A histidine near the C-terminus of SepF, a cell division protein from Mycoplasmatota, marked the site studied here. It lay on a helix beside a phenylalanine and several charged residues, near a set of β-strands. The binder was a 122-residue nanobody.

Target sequence: MAKNKKAFDRVEFVLFNDDIDVLKTADKLLEGRPLIVNFEEFDKIEANKILTFLSGVIYALDGEIEQIQDKIFLFATKEDYKDGSLRKFVREHKE

Starting nanobody: EVQLQASGGGLVQAGGSLRLSCAASGSIFSIFSMAWYRQSPGKERELVAKSSASSTKYADSVKGRFTISNDAAKNTVDLQMNSLKPEDTAVYYCNAYVVPDEGEVLKLEEVWGQGTQVTVSS

Folding the sequences together gives this model.
């Protein structure tokens, strides 16, 4: 049952590159999927454009963006943070 | 499925050195982080060292004495432990956050290895 999964177990990993569809990525957030997104293949200008777009999406979902490491961001809702699994992951990896 | 294999533990005199090694095997898209934790009797498991693409962390008690290193081509992480003290005695556990190569959907998974005993005698 979905109820027994921790939020971390529902997280999807996305390595952004030119082949990744930003709108399909947003759809995952809209479906309730927390995401870890890595922008290492993008320069700062292009990564910021995508970050800005996805920020609007996560804001509408009552969610947050957490920068975990350079160019690596967690997108999740406040509801996703309630079971503590995402906070544990962030605490273990944040610089 | 991804598995971790730890090796290199043993008995050593205070002031000595040991090198632990941890290898990840299985179908792997990428490794997000690899880490060493340790646990002494009656204590909670604690982070010793963690390596990820953009950062390296050490527990304060091991800084300057322990060095974590990785080999991305081999999917391994080593812990070089120098100037060992009796208080370093513990079971050491390898930990990794990995992205298995499952085709269409990528997910992060936390994986633990078997513990390896390190004993530092005075």
């Amino acid at each position: 049952m979905a109820k027994n999964k921790k939020a971390f177990d529902r997280v999807e990993f996305v390595l952004f590159n030119d082949d990744i569809d930003v709108l399909k990525t947003a759809d995952k957030l809209l479906e309730g999927r927390p995401l870890i997104v890595n922008f290492e293949e993008f320069d700062k200008i292009e990564a910021n454009k995508i970050l800005t777009f996805l920020s609007g999406v996560i804001y509408a979902l009552d969610g947050e963006i957490e920068q975990i490491q350079d160019k690596i961001f967690l997108f999740a809702t406040k509801e996703d943070y309630k079971d503590g699994s995402l906070r544990k992951f962030v605490r273990e990896h944040k610089e | 499925e991804v598995q971790l294999q730890a090796s290199g533990g043993g008995l050593v005199q205070a002031g000595g050195s040991l090198r632990l090694s941890c290898a990840a095997s299985g179908s792997i898209f990428s490794i997000f982080s690899m880490a060493w934790y340790r646990q002494s009797p009656g204590k909670e498991r604690e982070l010793v060292a963690k390596s990820s693409a953009s950062s390296t962390k050490y527990a304060d008690s091991v800084k300057g004495r322990f060095t974590i290193s990785n080999d991305a081509a081999k999917n391994t992480v080593d812990l070089q432990m120098n100037s060992l003290k009796p208080e370093d005695t513990a079971v050491y556990y390898c930990n990794a956050y990995v992205v298995p190569d499952e085709g269409e959907v990528l997910k992060l998974e936390e994986v633990w290895g078997q513990g390896t005993q390190v004993t530092v005698s005075s």

All structures and binding outcomes below were computed, and none was measured. Numbering ran sequentially along each chain and followed no antibody scheme. Each candidate carried nanobody substitutions made on the baseline, the best design up to that point.

The first candidate combined p.Ser52Ala and p.Ser54Lys in CDR2 with p.Glu110Asp in CDR3. Both serines had hydrogen-bonded to target Gln69, while Glu110 had formed a salt bridge with target Lys88. With these applied, predicted binding was reduced. Ala52 only grazed the target, and Lys54 and Asp110 found no lasting partner. The lost polar contacts probably accounted for the decline, aspartate perhaps being too short to reach the lysine.

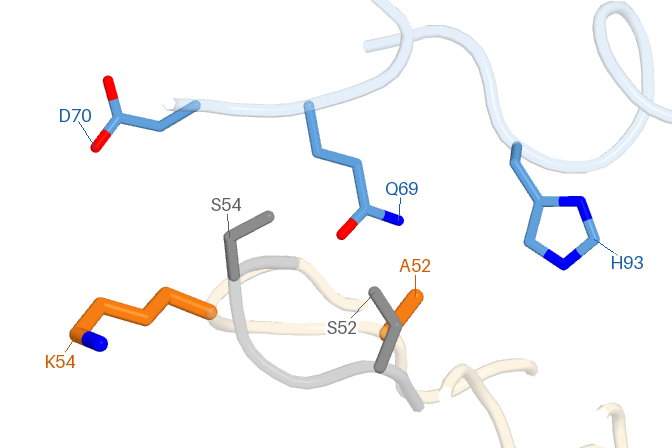
Close-up of p.Ser52Ala and p.Ser54Lys near target Gln69, Asp70 and His93, with old side chains gray, new ones orange and target residues blue. Here and below, any dashes link polar atoms that lie close in one sampled model; the text follows the consensus of the predictions, so the two can differ.

Next, p.Ser33Ala removed a CDR1 hydroxyl that had hydrogen-bonded to target His93, and p.Lys107Arg replaced a CDR3 lysine near target Lys5 and Arg33. The modelled complex bound far less tightly than the baseline, and no reliable pose emerged. Alanine could not supply the hydrogen bond, and arginine retained a positive charge among like charges, but the two effects could not be separated.

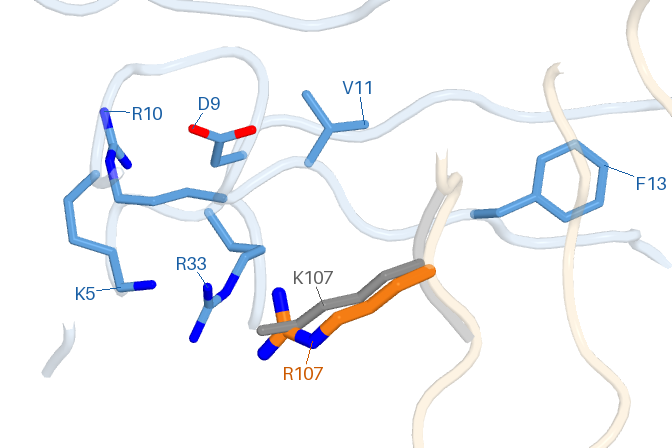
Close-up of p.Lys107Arg with target Lys5, Asp9, Val11 and Arg33.

The substitutions p.Ala53Pro and p.Val99Ile altered a CDR2 alanine that had brushed target Gln69 and a CDR3 valine resting on target Phe13. Predicted affinity turned out much higher, and this candidate became the baseline. Pro53 packed against target Gln69 and Ile72, while Ile99 stayed on Phe13. Binder Ser54 gained hydrogen bonds involving its own backbone and that of target Asp70, although binder Ser52 and Lys57 lost some. Proline may have stiffened the loop in a useful shape and isoleucine added nonpolar surface, but neither was tested alone.

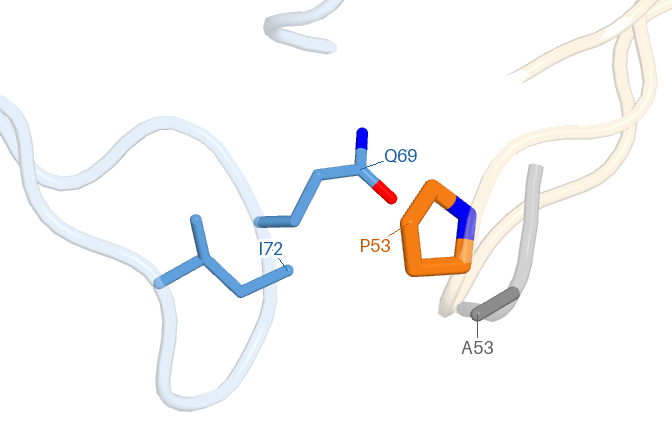
Close-up of p.Ala53Pro with target Gln69 and Ile72.

Another candidate carried p.Lys50Leu, p.Val105Ile and p.Leu106Asn. Lys50 in CDR2 had hydrogen-bonded to the backbone of target Glu92. In CDR3, Val105 had touched target Glu12, and Leu106 had both packed against target Phe13 and paired with its backbone. With these applied, binding was expected to weaken. Leu50 traded the hydrogen bond for contact with target His93, Ile105 disengaged, and Asn106 kept both interactions. Binder Pro53, Ser54 and Ile99's fellow CDR3 residue Leu108 each lost some packing, which may have outweighed the hydrogen bonds regained by Ser52 and Lys57.

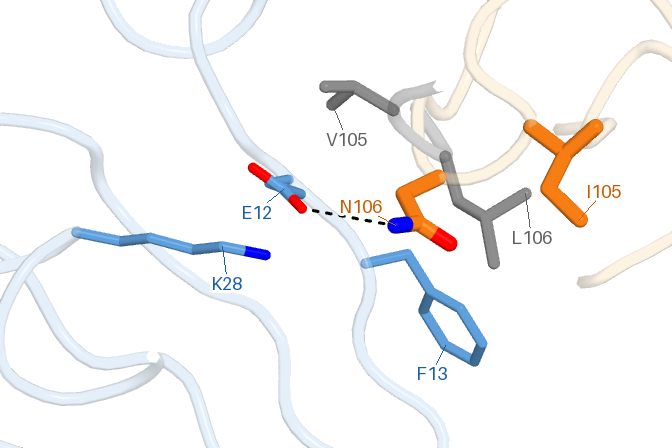
Close-up of p.Leu106Asn and p.Val105Ile with target Glu12, Phe13 and Lys28.

The pair p.Lys57Ile and p.Leu106Met changed a CDR2 lysine lying against target Glu95 and the leucine on target Phe13. The complex was predicted to bind less tightly than the baseline. Both new residues preserved those contacts, though binder Ser55 lost a hydrogen bond to target Gln69. The contacts explained little; removing a positive charge beside a glutamate possibly contributed.

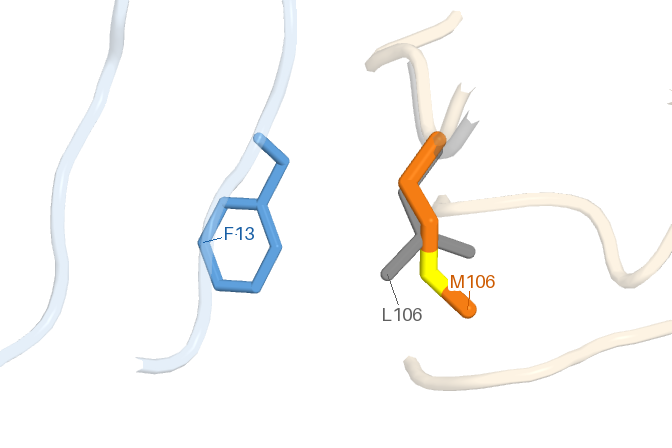
Close-up of p.Leu106Met with target Phe13.

Three substitutions, p.Ser33Gly, p.Ser54Thr and p.Leu108Met, followed. The serines had bonded to target His93 and to target Gln69 and Asp70, respectively, and Leu108 had sat against target Phe8, Ile36 and Phe89. Computed affinity turned out far lower, with no dependable pose. Loss of the Ser33 hydroxyl was again a plausible cause, as was a poor fit of branched threonine or flexible methionine.

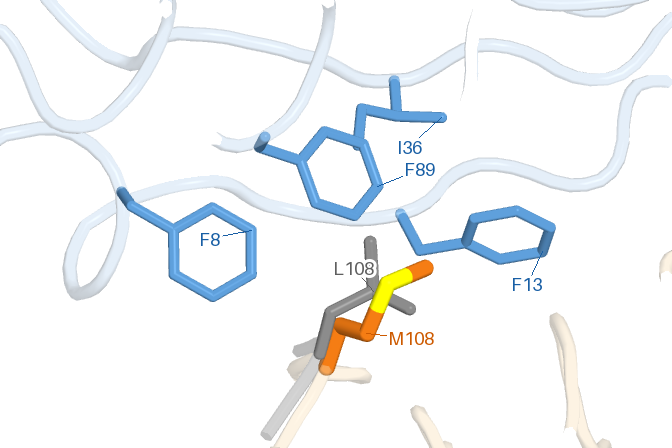
Close-up of p.Leu108Met with target Phe8, Phe13, Ile36 and Phe89.

Then p.Ser33His was paired with p.Glu110Asp, altering the partners of target His93 and Lys88. With both applied, predicted binding fell sharply, and the nanobody could not be placed with confidence. Asp110 had earlier been compatible with a defined pose, so suspicion fell mainly on the bulky ring at position 33.

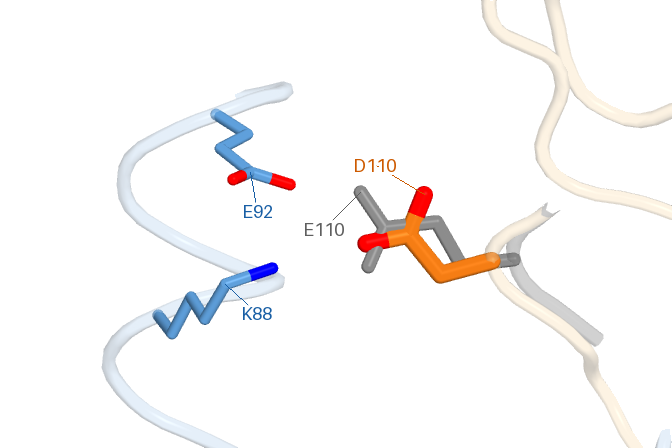
Close-up of p.Glu110Asp with target Lys88 and Glu92, the variant laid onto the baseline's pose.

Within CDR2, p.Ser54Asn and p.Lys57Ser replaced the serine bonded to target Gln69 and Asp70 and the lysine against target Glu95. The modelled complex bound much less tightly than the baseline. Asn54 retained the backbone-mediated bonds but lost the side-chain bond to Gln69 and the packing on Asp70, while Ser57 made no stable contact. This suggested a need for a compact hydroxyl at 54, a long side chain at 57, or both.

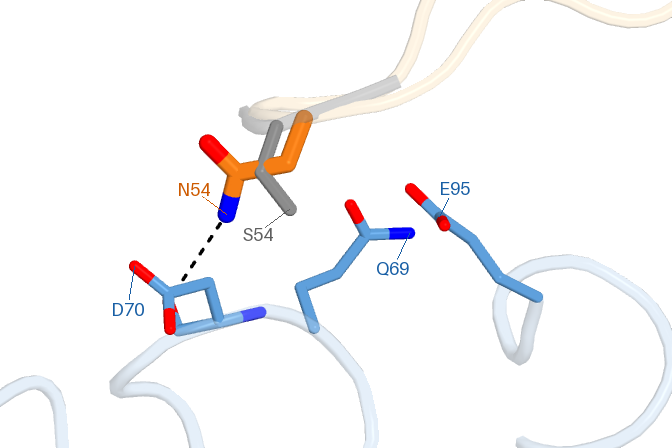
Close-up of p.Ser54Asn with target Gln69, Asp70 and Glu95.

The next candidate combined p.Lys50Asn, p.Pro100Glu and p.Leu108Ile. Lys50 had bonded to the backbone of target Glu92, Pro100 in CDR3 had lacked a steady partner, and Leu108 had contacted target Phe8, Ile36 and Phe89. Predicted affinity turned out higher, and all three were carried forward. Asn50 kept the hydrogen bond, Glu100 remained free, and Ile108 additionally reached target Val11. Binder Lys57 gained bonds to the backbone of target Arg91, Glu92 and Lys94. Isoleucine may have filled the hydrophobic patch better, although its share of the gain was unresolved.

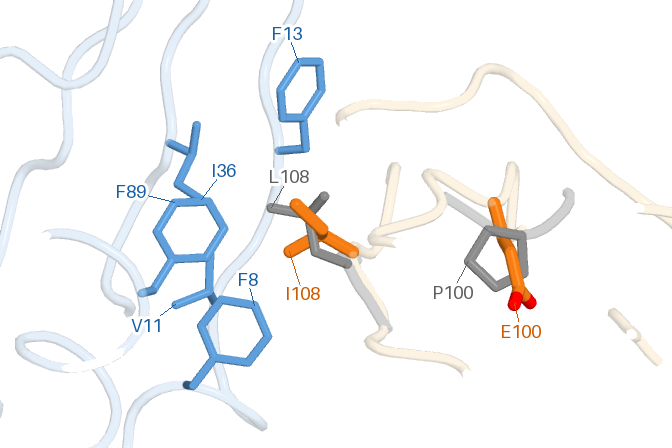
Close-up of p.Leu108Ile and p.Pro100Glu with target Phe8, Val11, Phe13, Ile36 and Phe89.

The set p.Phe32Leu, p.Pro53Gly and p.Ser55Tyr came next. Phe32 in CDR1 had nestled among target Phe13, Ile72, Phe89 and His93, Pro53 had lain on target Gln69 and Ile72, and Ser55 had skimmed the surface. With these applied, computed binding was greatly reduced, and no credible pose remained. Losing an aromatic ring, loosening CDR2 and adding bulk at position 55 could each have contributed.

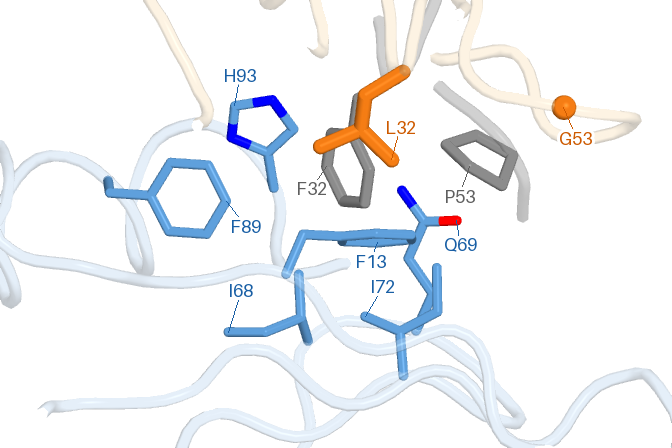
Close-up of p.Phe32Leu and p.Pro53Gly with target Phe13, Gln69, Ile72, Phe89 and His93.

The substitutions p.Phe29Val and p.Ser55Thr involved a CDR1 residue with no steady contact in this baseline and the serine that skimmed target Gln69 and His93. The complex was predicted to bind about as tightly as the baseline, which was retained. Val29 stayed unengaged, while Thr55 hydrogen-bonded to Gln69 and touched target Glu95. Both positions appeared peripheral, since the added contacts brought no net benefit.

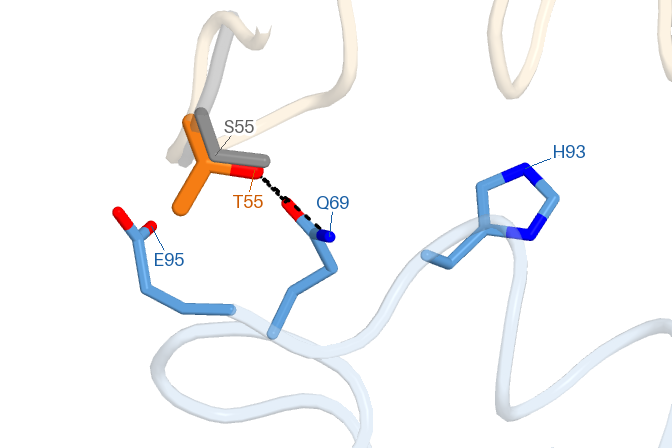
Close-up of p.Ser55Thr with target Gln69, His93 and Glu95.

Larger side chains entered through p.Lys57Arg and p.Ile108Tyr. Lys57 had bonded to the target's C-terminal backbone, and Ile108 had occupied the patch formed by target Phe8, Val11, Ile36 and Phe89. Modelled affinity turned out far lower, without a trustworthy pose. Tyrosine was plausibly too large and polar for that patch, though arginine might also have disturbed the backbone bonds.

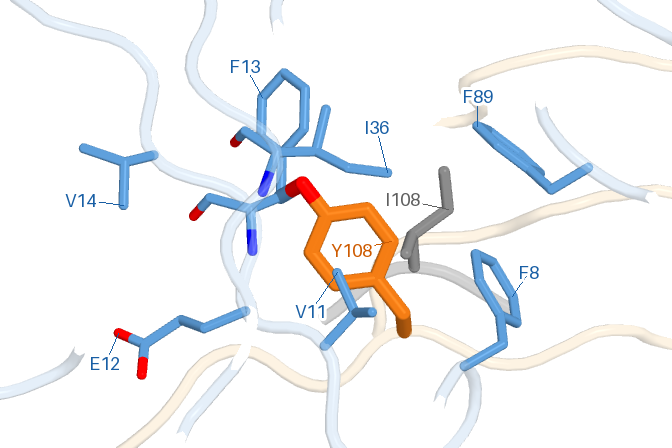
Close-up of p.Ile108Tyr with target Phe8, Val11, Phe13, Ile36 and Phe89.

Then p.Ser33Glu and p.Ser54Glu replaced the serine bonded to target His93 and the one bonded to target Gln69 and Asp70. With these applied, expected binding dropped steeply, and the pose became uncertain. Long charged side chains probably fitted these close contacts poorly, and Glu54 may have been repelled by Asp70.

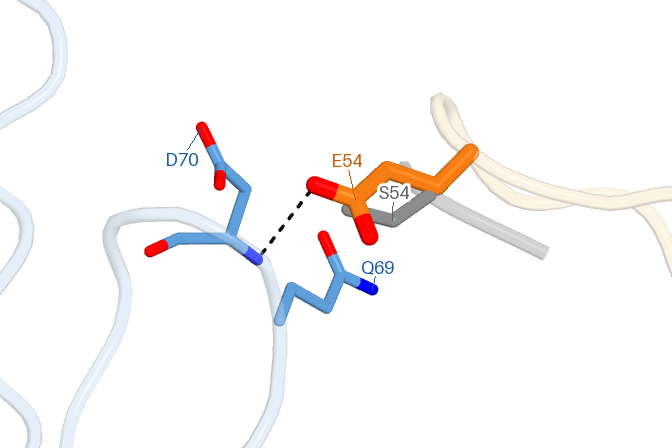
Close-up of p.Ser54Glu with target Gln69 and Asp70.

The pair p.Ser30Arg in CDR1 and p.Gly103Asp in CDR3 changed residues that had made no consistent target contact. The complex was predicted to bind more tightly than the baseline and replaced it. Arg30 formed a salt bridge with target Glu40, Asp103 stayed free, and binder Ser54 packed against target Asp70. The new charge pair was the likeliest explanation, although an indirect effect of Asp103 was not excluded.

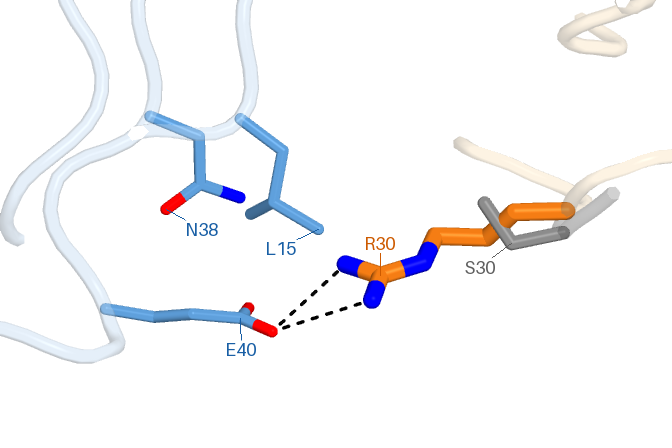
Close-up of p.Ser30Arg with target Leu15, Asn38 and Glu40.

A further candidate carried p.Ser54Asn, p.Tyr97Asn and p.Glu110Tyr. Ser54 had engaged target Gln69 and Asp70, and Glu110 had paired with target Lys88. Tyr97 in CDR3 had packed against target Phe8, Phe89, Glu92 and His93 while hydrogen-bonding to Lys88 and Glu92. Computed affinity turned out much lower, and no convincing pose was found. Removing the ring and the salt bridge probably undermined the grip on the target helix, though Asn54 had also appeared in an earlier, much weaker candidate.

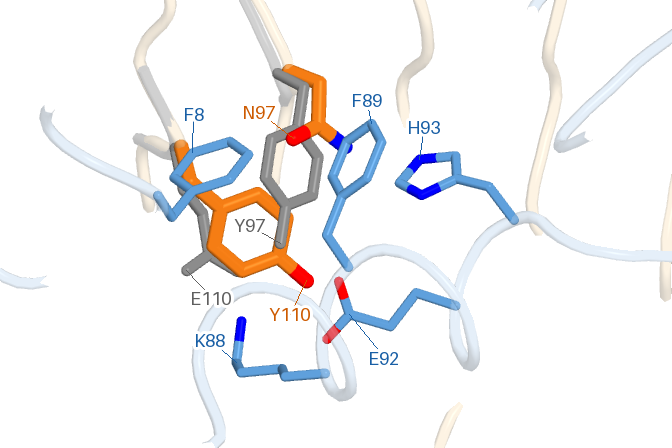
Close-up of p.Tyr97Asn and p.Glu110Tyr with target Phe8, Lys88, Phe89, Glu92 and His93, the variant laid onto the baseline's pose.

The substitutions p.Ser52Arg and p.Tyr97Phe changed a serine that had only grazed target Gln69 and His93 and the tyrosine bonded to target Lys88 and Glu92. With these applied, predicted binding was roughly maintained, and the baseline stood. Phe97 kept the aromatic packing without the hydrogen bonds. Arg52 bonded to the Glu92 backbone, touched His93 and formed a salt bridge with target Glu95, while binder Lys57 lost its backbone bonds. Either the tyrosine hydroxyl was dispensable or gains and losses cancelled.

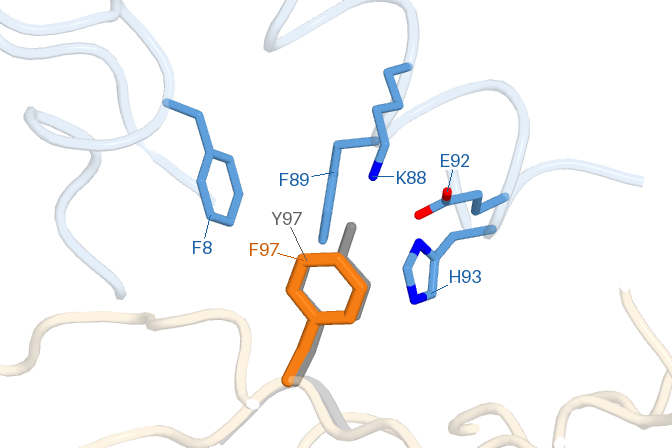
Close-up of p.Tyr97Phe with target Phe8, Lys88, Phe89, Glu92 and His93.

The best design overall carried p.Ser30Arg, p.Lys50Asn, p.Ala53Pro, p.Val99Ile, p.Pro100Glu, p.Gly103Asp and p.Leu108Ile. It had a confidently modelled interface and was predicted to bind far better than the starting nanobody.

Final nanobody: EVQLQASGGGLVQAGGSLRLSCAASGSIFRIFSMAWYRQSPGKERELVANSSPSSTKYADSVKGRFTISNDAAKNTVDLQMNSLKPEDTAVYYCNAYVIEDEDEVLKIEEVWGQGTQVTVSS

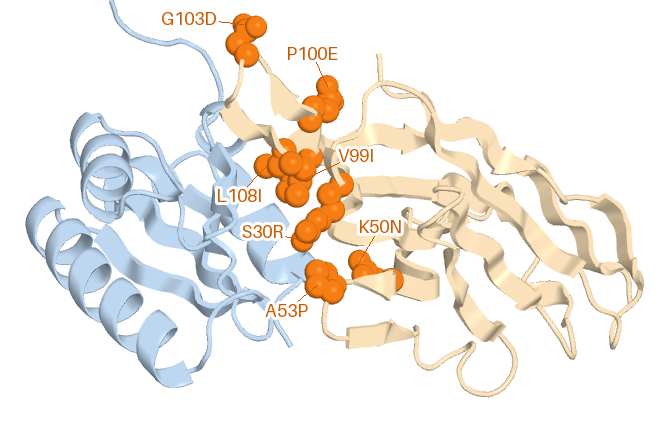
The whole final complex, with the target pale blue, the binder pale orange and side chains differing from the start as orange spheres.

Taken together, the predictions favored a binder that covered the target's hydrophobic surface around Phe8, Phe13, Ile36, Ile72 and Phe89, with aromatic rings at binder positions 32 and 97, isoleucines at 99 and 108, and proline at 53. Binder residue 106 paired with the target Phe13 backbone with each side chain tried. The favored polar contacts were binder Ser33 with target His93, Ser54 with target Gln69 and Asp70, and Lys57 with the target's C-terminal backbone, along with salt bridges from binder Arg30 to target Glu40 and from binder Glu110 to target Lys88.

The predictions argued against replacing Ser33, Ser54, Lys57 or Glu110, giving up either aromatic ring, or placing a bulky residue at 108. Because substitutions were always made in groups, these preferences remained inferences about individual positions.